# Mutating an antibody Fv against a bacterial methyltransferase-family domain

The target is a bacterial protein containing the DNA-binding domain of methylated-DNA-[protein]-cysteine S-methyltransferases. Its site spans helices and adjoining loops, mixing aromatic, aliphatic and charged side chains.

Target sequence: MDDFYSRIYALVAAIPPGKVATYGQIAELAGKPRGARAVGWAMHSTPRALHLPCHRVVNRSGTLAPTGVFDAPEVQRAMLEAEGVGFLPDGRIDLARHLWERGPAQQEGPGAPAVES

Starting antibody: VH: DVQLQESGPSLVKPSQTLSLTCSVTGDSISSGYWSWIRKFPGNRLEYMGYVILGGNTYYNPSLKSRISITRDTSKNQYYLDLNSVTTEDTATYYCANLKKGYWGQGTLVTVSA VL: DIVLTQSPATLSVTPGNSVSLSCRASQSVGMKFHWYQQKSHESPRLLIKYIRFSASGIPSRFSGSGSGTDFTLSINSVETEDFGMYFCQQSYDDPVTFGGGTKLEIK

Predicted complex (target, then binder):
Amino acid sequence: MDDFYSRIYALVAAIPPGKVATYGQIAELAGKPRGARAVGWAMHSTPRALHLPCHRVVNRSGTLAPTGVFDAPEVQRAMLEAEGVGFLPDGRIDLARHLWERGPAQQEGPGAPAVES
Amino acid sequence: DVQLQESGPSLVKPSQTLSLTCSVTGDSISSGYWSWIRKFPGNRLEYMGYVILGGNTYYNPSLKSRISITRDTSKNQYYLDLNSVTTEDTATYYCANLKKGYWGQGTLVTVSA
Amino acid sequence: DIVLTQSPATLSVTPGNSVSLSCRASQSVGMKFHWYQQKSHESPRLLIKYIRFSASGIPSRFSGSGSGTDFTLSINSVETEDFGMYFCQQSYDDPVTFGGGTKLEIK
Repeated sequence: MDDFYSRIYALVAAIPPGKVATYGQIAELAGKPRGARAVGWAMHSTPRALHLPCHRVVNRSGTLAPTGVFDAPEVQRAMLEAEGVGFLPDGRIDLARHLWERGPAQQEGPGAPAVES
Repeated sequence: DVQLQESGPSLVKPSQTLSLTCSVTGDSISSGYWSWIRKFPGNRLEYMGYVILGGNTYYNPSLKSRISITRDTSKNQYYLDLNSVTTEDTATYYCANLKKGYWGQGTLVTVSA
Repeated sequence: DIVLTQSPATLSVTPGNSVSLSCRASQSVGMKFHWYQQKSHESPRLLIKYIRFSASGIPSRFSGSGSGTDFTLSINSVETEDFGMYFCQQSYDDPVTFGGGTKLEIK
């Protein structure tokens, strides 16, 4: 059992509809901040029975880049739009509204980490 | 420019093991779903199973005790072994990556005494 | 297993006319539903992915629609090269399954 991939799958499964997470964000939360490329590889080979919402994992710029038949930008956009994800006029995901912020509560501003065990 | 090519015997006797190779060029088998699919006489398609990242596999329960799918990433090849074949295993066998739209040309395997 | 039931089994059409092919899934497959064409002596060719998105190089006369469990492939103004077998396929759950096919033949 590879614990890193299991953590990736659990994190991706937790992204709610209407939200997106970046590859780097998933890698950091899974315990390997430099592992964004490995997250990308994992998203192309997920166990089908897990029904993971891989379309909710995106690059940090919010652009939908072509990567082939499976990762076609128009398909990913359609899946995200069906979940209420908005797009900017230039075609990027509106990350200000839709970026997933995992935690027990979202905290803004300096001085207080939002940590719960 | 991606090509999948099946190779192996066209005739196998009952009770033997059917062994096929899929050679992949133009893409790496290290990621994605690399599958075997067969088409019976009468046009019924059956998904047999796949191998994915890390060598993990899925086998159709209808075949689970008889099927093995393996890979050799250094050769960019993956393999099908189907044990204890009967005449009902006569079919055209395809290697495929369905998410990427790749299909091999298919190879007819006849199981006959 | 998710059963895909295609109808009709055979569809005879005069070139230039339009047709619709039906596929029904035994349970919802979300958007993970696709259409293939297979001509004699060829491998299957992806036509439509994710219900309605054309694969590369597919003529615009092919279109897909549907949702949930009921899906349709439409061919407007059938051409002679369109005759052959058509299969639906779901990739929502393992095992991946295919419909029994619809044969499109010249009337």

Antibody residues are labelled HC (heavy chain) or LC (light chain) and numbered sequentially along each chain. All structures and binding changes here are computed, and none has been checked by measurement.

Initially, HC CDR1 and CDR2 cover target Trp41, Ser45, Thr46 and Arg48. LC CDR3 meets target Arg48 and His51, while LC CDR1 and CDR2 lie against the target helix bearing Glu74, Val75, Ala78 and Met79. Each mutant is built on the best design so far and compared with it.

## 1. HC K99P

HC K99P is predicted to improve binding. In CDR3, HC Lys99 only grazes target Val69, and the proline only grazes target Arg48, so contacts do not explain the gain. Proline may stiffen the loop or usefully remove a positive charge near that arginine. The mutation is carried forward.

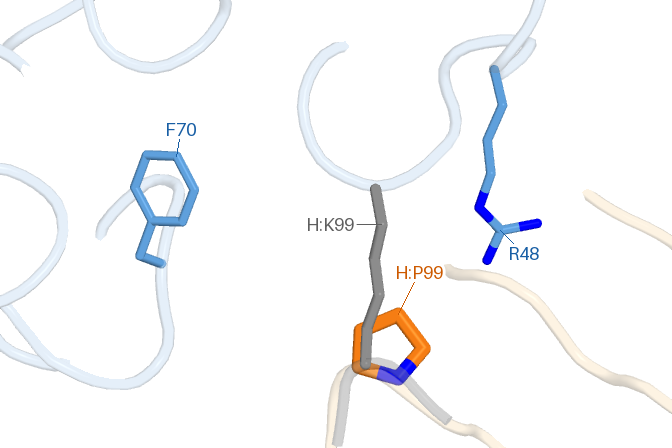
HC K99P near target Arg48 and Phe70, with the old side chain in gray, the new one in orange and target residues in blue. These views use one predicted model apiece and draw its polar contacts as dashes; the text counts only contacts that most of the models share.

## 2. LC D94A

The LC D94A mutant ranks far lower. LC Asp94, in CDR3, packs against target Arg48 and forms a salt bridge with it. With alanine, the complex cannot be modelled reliably. Alanine offers arginine no countercharge, suggesting that this ion pair anchors the interface. Aspartate stays.

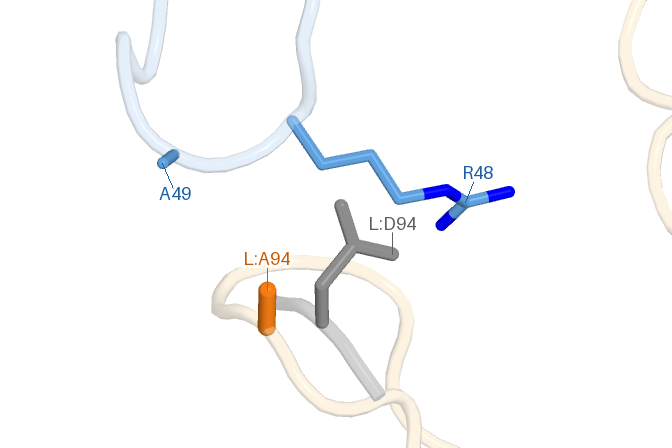
LC D94A beside target Arg48 and Ala49.

## 3. HC S31L

HC S31L is predicted to be neutral. In the best design so far, HC Ser31 in CDR1 merely brushes target Trp41, His44 and Ser45. Leucine packs against the tryptophan, but this added hydrophobic contact apparently counts for little, and serine is retained.

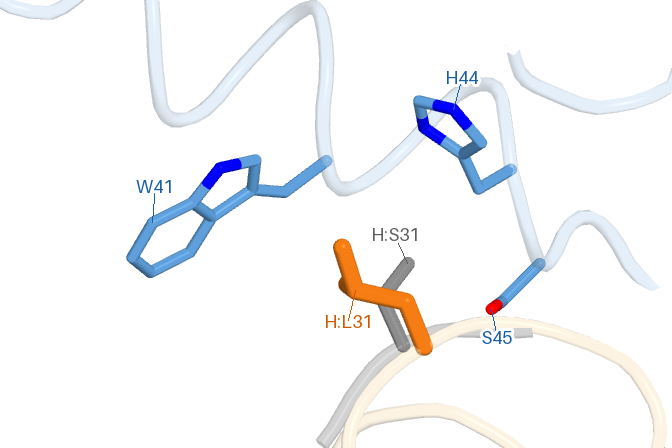
HC S31L with target Trp41, His44 and Ser45.

## 4. LC Y92T

With LC Y92T, the antibody is predicted to bind worse. LC Tyr92 in CDR3 packs against target His51 and hydrogen-bonds to it through the backbone. Threonine keeps the bond but loses the packing. New hydrogen bonds, from HC Tyr50 to the target Arg48 backbone and from LC Asp93 to target His51, seemingly cannot make up for a small, polar side chain here. The mutation is dropped.

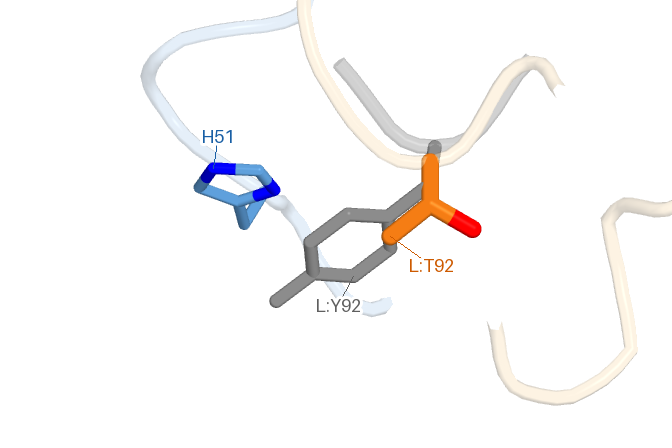
LC Y92T next to target His51.

## 5. HC Y50L/LC K49R

The double mutant HC Y50L/LC K49R ranks lower. HC Tyr50 in CDR2 lightly touches target Pro47 and Arg48, whereas leucine reaches only the latter. In the framework, LC Lys49 skims target Asp71 and Ala72, and arginine skims only Ala72. HC Tyr33 gains packing against target His44. These small shifts neither explain the loss nor identify the mutation responsible, and neither is kept.

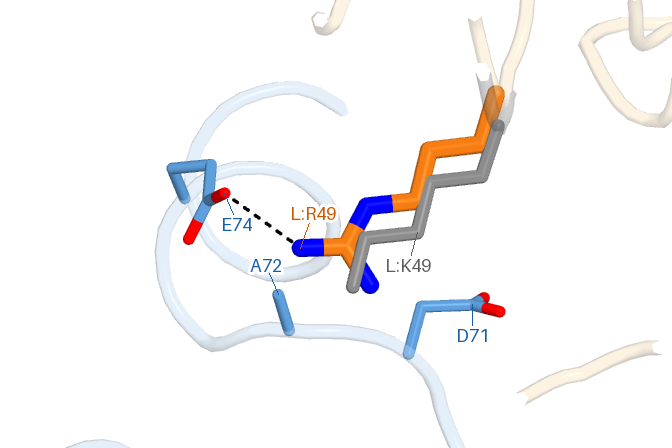
LC K49R near target Asp71, Ala72 and Glu74.

## 6. LC F53T

LC F53T is predicted to be strongly deleterious. The ring of LC Phe53, in CDR2, rests on target Glu74, Val75 and Ala78, and the threonine mutant yields no dependable model of the complex. A short, polar side chain probably cannot cover this largely nonpolar helix face. Phenylalanine remains.

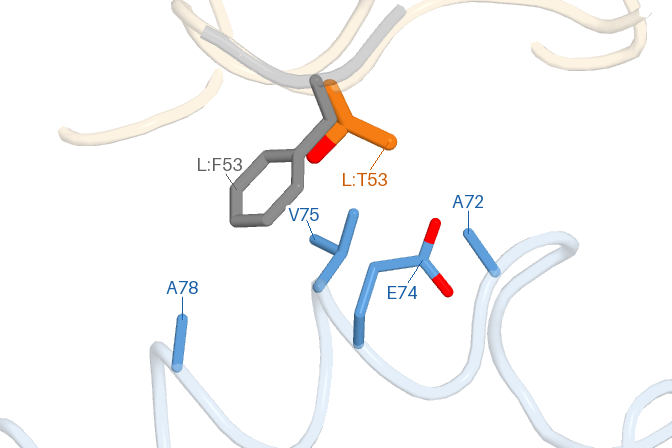
LC F53T overlaid on the earlier design's pose, with target Ala72, Glu74, Val75 and Ala78.

## 7. LC Y92D

LC Y92D is predicted to impair binding severely. Aspartate loses both the packing and the backbone hydrogen bond that tyrosine makes with target His51, and LC Asp93 stops packing against that histidine too. A third consecutive negative charge, beside LC Asp93 and Asp94, may disturb the loop. The mutant is discarded.

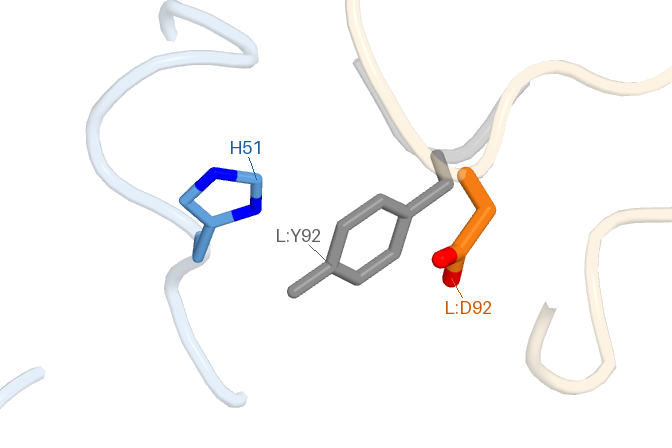
LC Y92D beside target His51.

## 8. HC G32T

HC G32T leaves the ranking about the same. HC Gly32 in CDR1 makes only glancing contact with target His44 and Ser45, while threonine packs against the histidine. There seems to be room for a small side chain but little reward, so glycine stays.

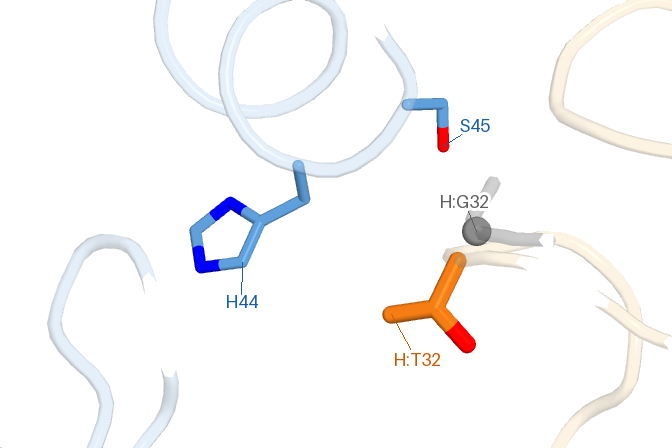
HC G32T with target His44 and Ser45.

## 9. LC Y92L

The predicted effect of LC Y92L is neutral. Leucine gives up tyrosine's packing and backbone bond with target His51, only brushing it and target Arg48. LC Asp93 trades packing on that histidine for a hydrogen bond, and HC Tyr50 bonds to the target Arg48 backbone.

The threonine mutant gains those same bonds yet ranks lower, so contacts alone do not explain the difference. Across the substitutions, this position appears to prefer a bulky, uncharged side chain. Tyrosine is retained.

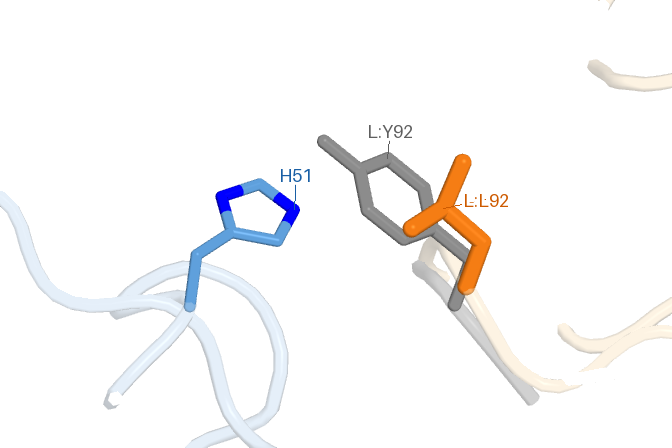
LC Y92L near target His51.

## 10. HC S31W/LC F53A

HC S31W/LC F53A is predicted to bind much worse. No trustworthy pose emerges, so it is unclear what replaces the light contacts of HC Ser31 or the helix packing of LC Phe53. Given the LC F53T result, losing the phenyl ring could be enough, but the tryptophan's own effect is unknown. Both mutations are dropped.

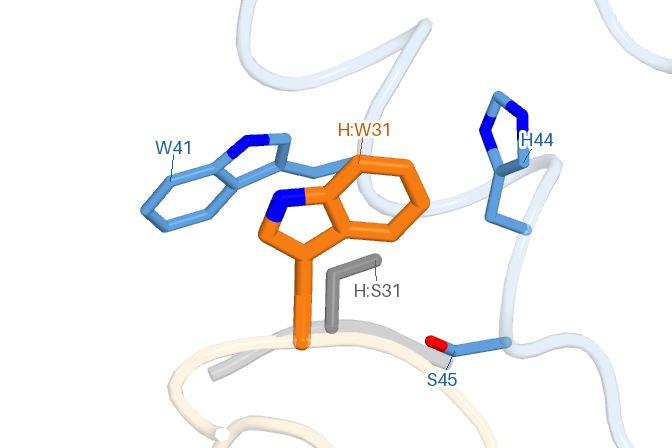
HC S31W overlaid on the earlier design's pose, with target Trp41, His44 and Ser45.

## 11. HC S31Y/N56Q

The HC S31Y/N56Q mutant ranks higher. Tyrosine packs against both target Trp41 and His44, which serine only brushes, and its flat ring plausibly suits these aromatic neighbors. In CDR2, HC Asn56 has no steady target contact, while the longer glutamine just reaches target Met1 and Pro47. This mutant alone cannot divide the credit. Both mutations join HC K99P in the best design so far.

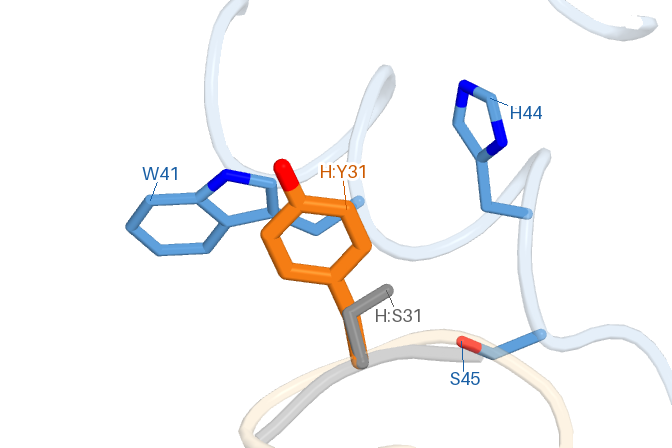
HC S31Y among target Trp41, His44 and Ser45.

## 12. HC I52T

HC I52T is predicted to be beneficial. HC Ile52 in CDR2 packs against target Ser45 and Pro47. Threonine gives up the proline but keeps the serine packing and adds a hydrogen bond to it, while HC Leu53 also settles against that serine. A hydroxyl on a similarly branched side chain likely suits this polar spot better. The mutation is carried forward.

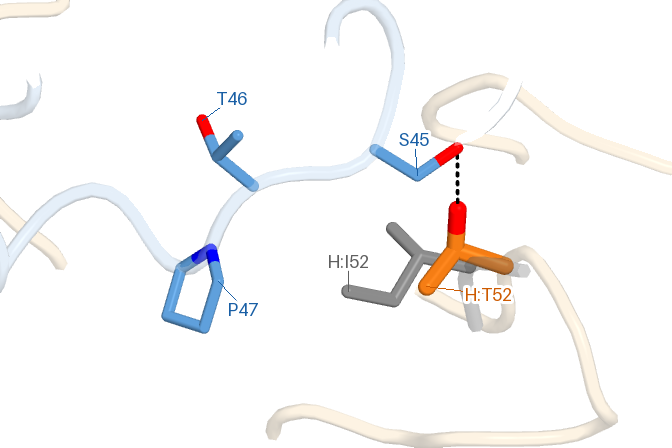
HC I52T beside target Ser45, Thr46 and Pro47.

## 13. HC Y50Q

HC Y50Q is predicted to bind about equally well. Where tyrosine skims target Thr46, Pro47 and Arg48, glutamine hydrogen-bonds to the arginine, and HC Tyr33 gains packing against target His44. However, HC Thr52 loses both its bond and its packing with target Ser45. Gains and losses may cancel, and tyrosine stays.

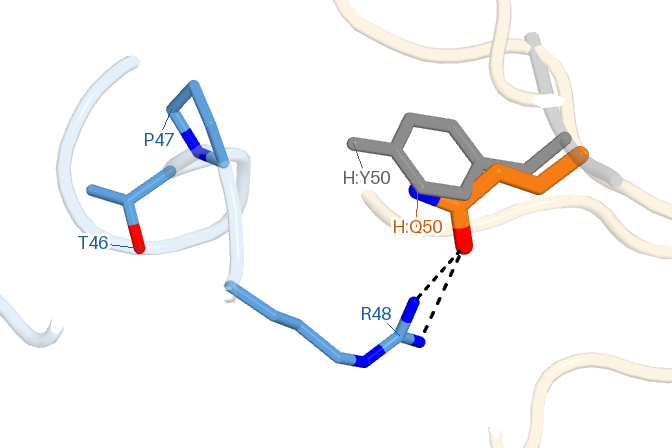
HC Y50Q with target Thr46, Pro47 and Arg48.

## 14. HC Q56W

The HC Q56W mutant ranks about level with the best design so far. HC Gln56 now packs against target Met1, whereas tryptophan lies against target Tyr5 and Tyr9. Meanwhile, LC Tyr50 loses its packing against target Phe70. The larger ring appears to exchange contacts without net benefit, so glutamine is kept.

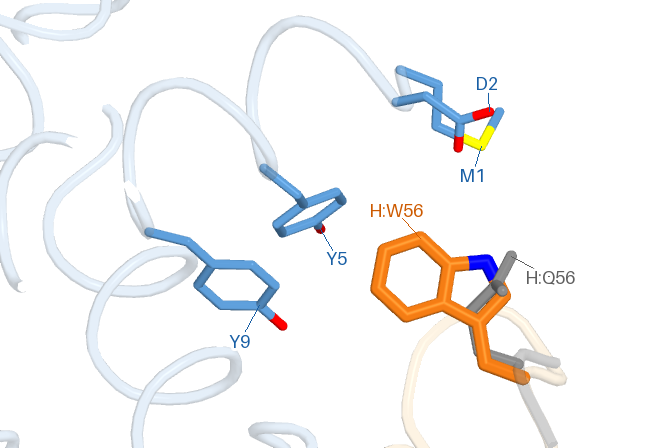
HC Q56W near target Met1, Asp2, Tyr5 and Tyr9.

## 15. HC G32P/LC D94T

Together, HC G32P/LC D94T are predicted to impair binding greatly, and the mutant's placement on the target is uncertain. HC Gly32 now makes a backbone hydrogen bond to target Ser45, which proline could disrupt by constraining the loop and removing the amide hydrogen. Threonine cannot reproduce the salt bridge from LC Asp94 to target Arg48. That loss might suffice, as LC D94A suggests, so proline's share is unknown. Neither mutation is kept.

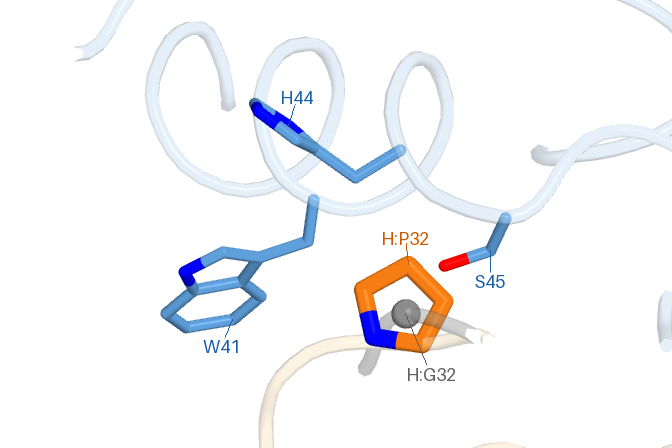
HC G32P overlaid on the earlier design's pose, with target Trp41, His44 and Ser45.

## 16. HC Y31L

HC Y31L is predicted to be deleterious. Leucine preserves tyrosine's packing against target Trp41 but not His44, and HC Leu53 loses its packing against target Ala42. Since leucine earlier ranks level with serine, this suggests that tyrosine contributes to the gain of HC S31Y/N56Q, probably by spanning both target rings. Tyrosine stays.

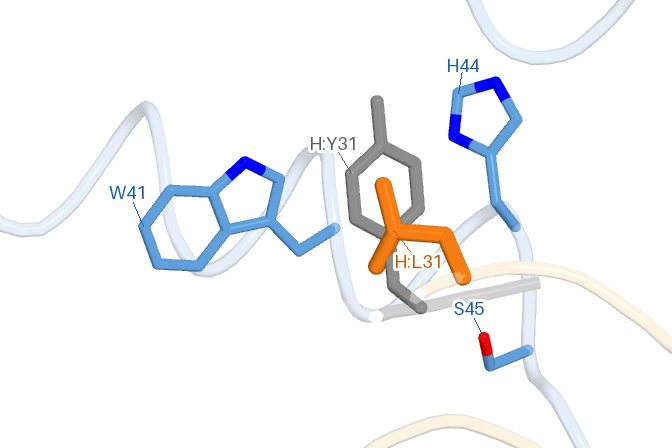
HC Y31L with target Trp41, His44 and Ser45.

## What this target wants from a binder

The best design overall carries HC S31Y/I52T/N56Q/K99P with an unchanged LC. It ranks far higher than the starting antibody, and its interface is modelled with confidence.

Final antibody: VH: DVQLQESGPSLVKPSQTLSLTCSVTGDSISYGYWSWIRKFPGNRLEYMGYVTLGGQTYYNPSLKSRISITRDTSKNQYYLDLNSVTTEDTATYYCANLPKGYWGQGTLVTVSA VL: DIVLTQSPATLSVTPGNSVSLSCRASQSVGMKFHWYQQKSHESPRLLIKYIRFSASGIPSRFSGSGSGTDFTLSINSVETEDFGMYFCQQSYDDPVTFGGGTKLEIK

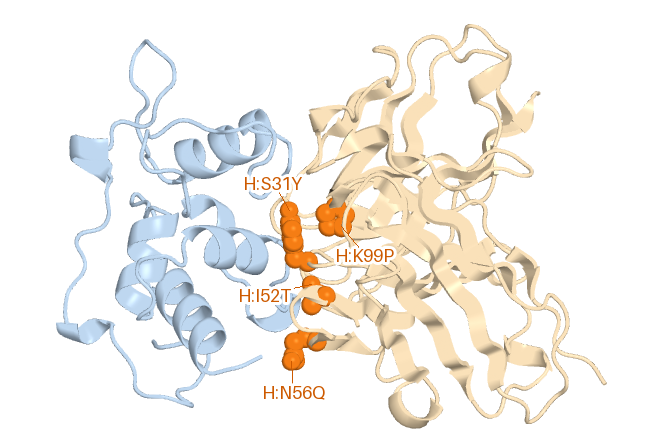
The final complex, with the target in pale blue, the antibody in pale orange and side chains that differ from the start as orange spheres.

On the LC, the predictions favor a negative charge at position 94 facing target Arg48, a large hydrophobic ring at 53 over target Val75 and Ala78, and a bulky, uncharged residue at 92 beside target His51.

On the HC, they favor tyrosine at 31 across target Trp41 and His44, a small hydrogen-bonding side chain at 52 for target Ser45, and proline at 99. Positions 32, 50 and 56 tolerate threonine, glutamine and tryptophan, respectively, without clear benefit.

The final model also has HC Tyr33 hydrogen-bonded to target Thr46, HC Lys100 salt-bridged to target Asp71, and HC Leu53, LC Met31 and LC Tyr50 packed against target helices, although no mutant tests these positions.

The predictions argue against removing the charge at LC 94, shrinking LC 53, or placing a small polar or acidic residue at LC 92. They also discourage adding bulk merely to gain a contact, especially when it costs an existing one.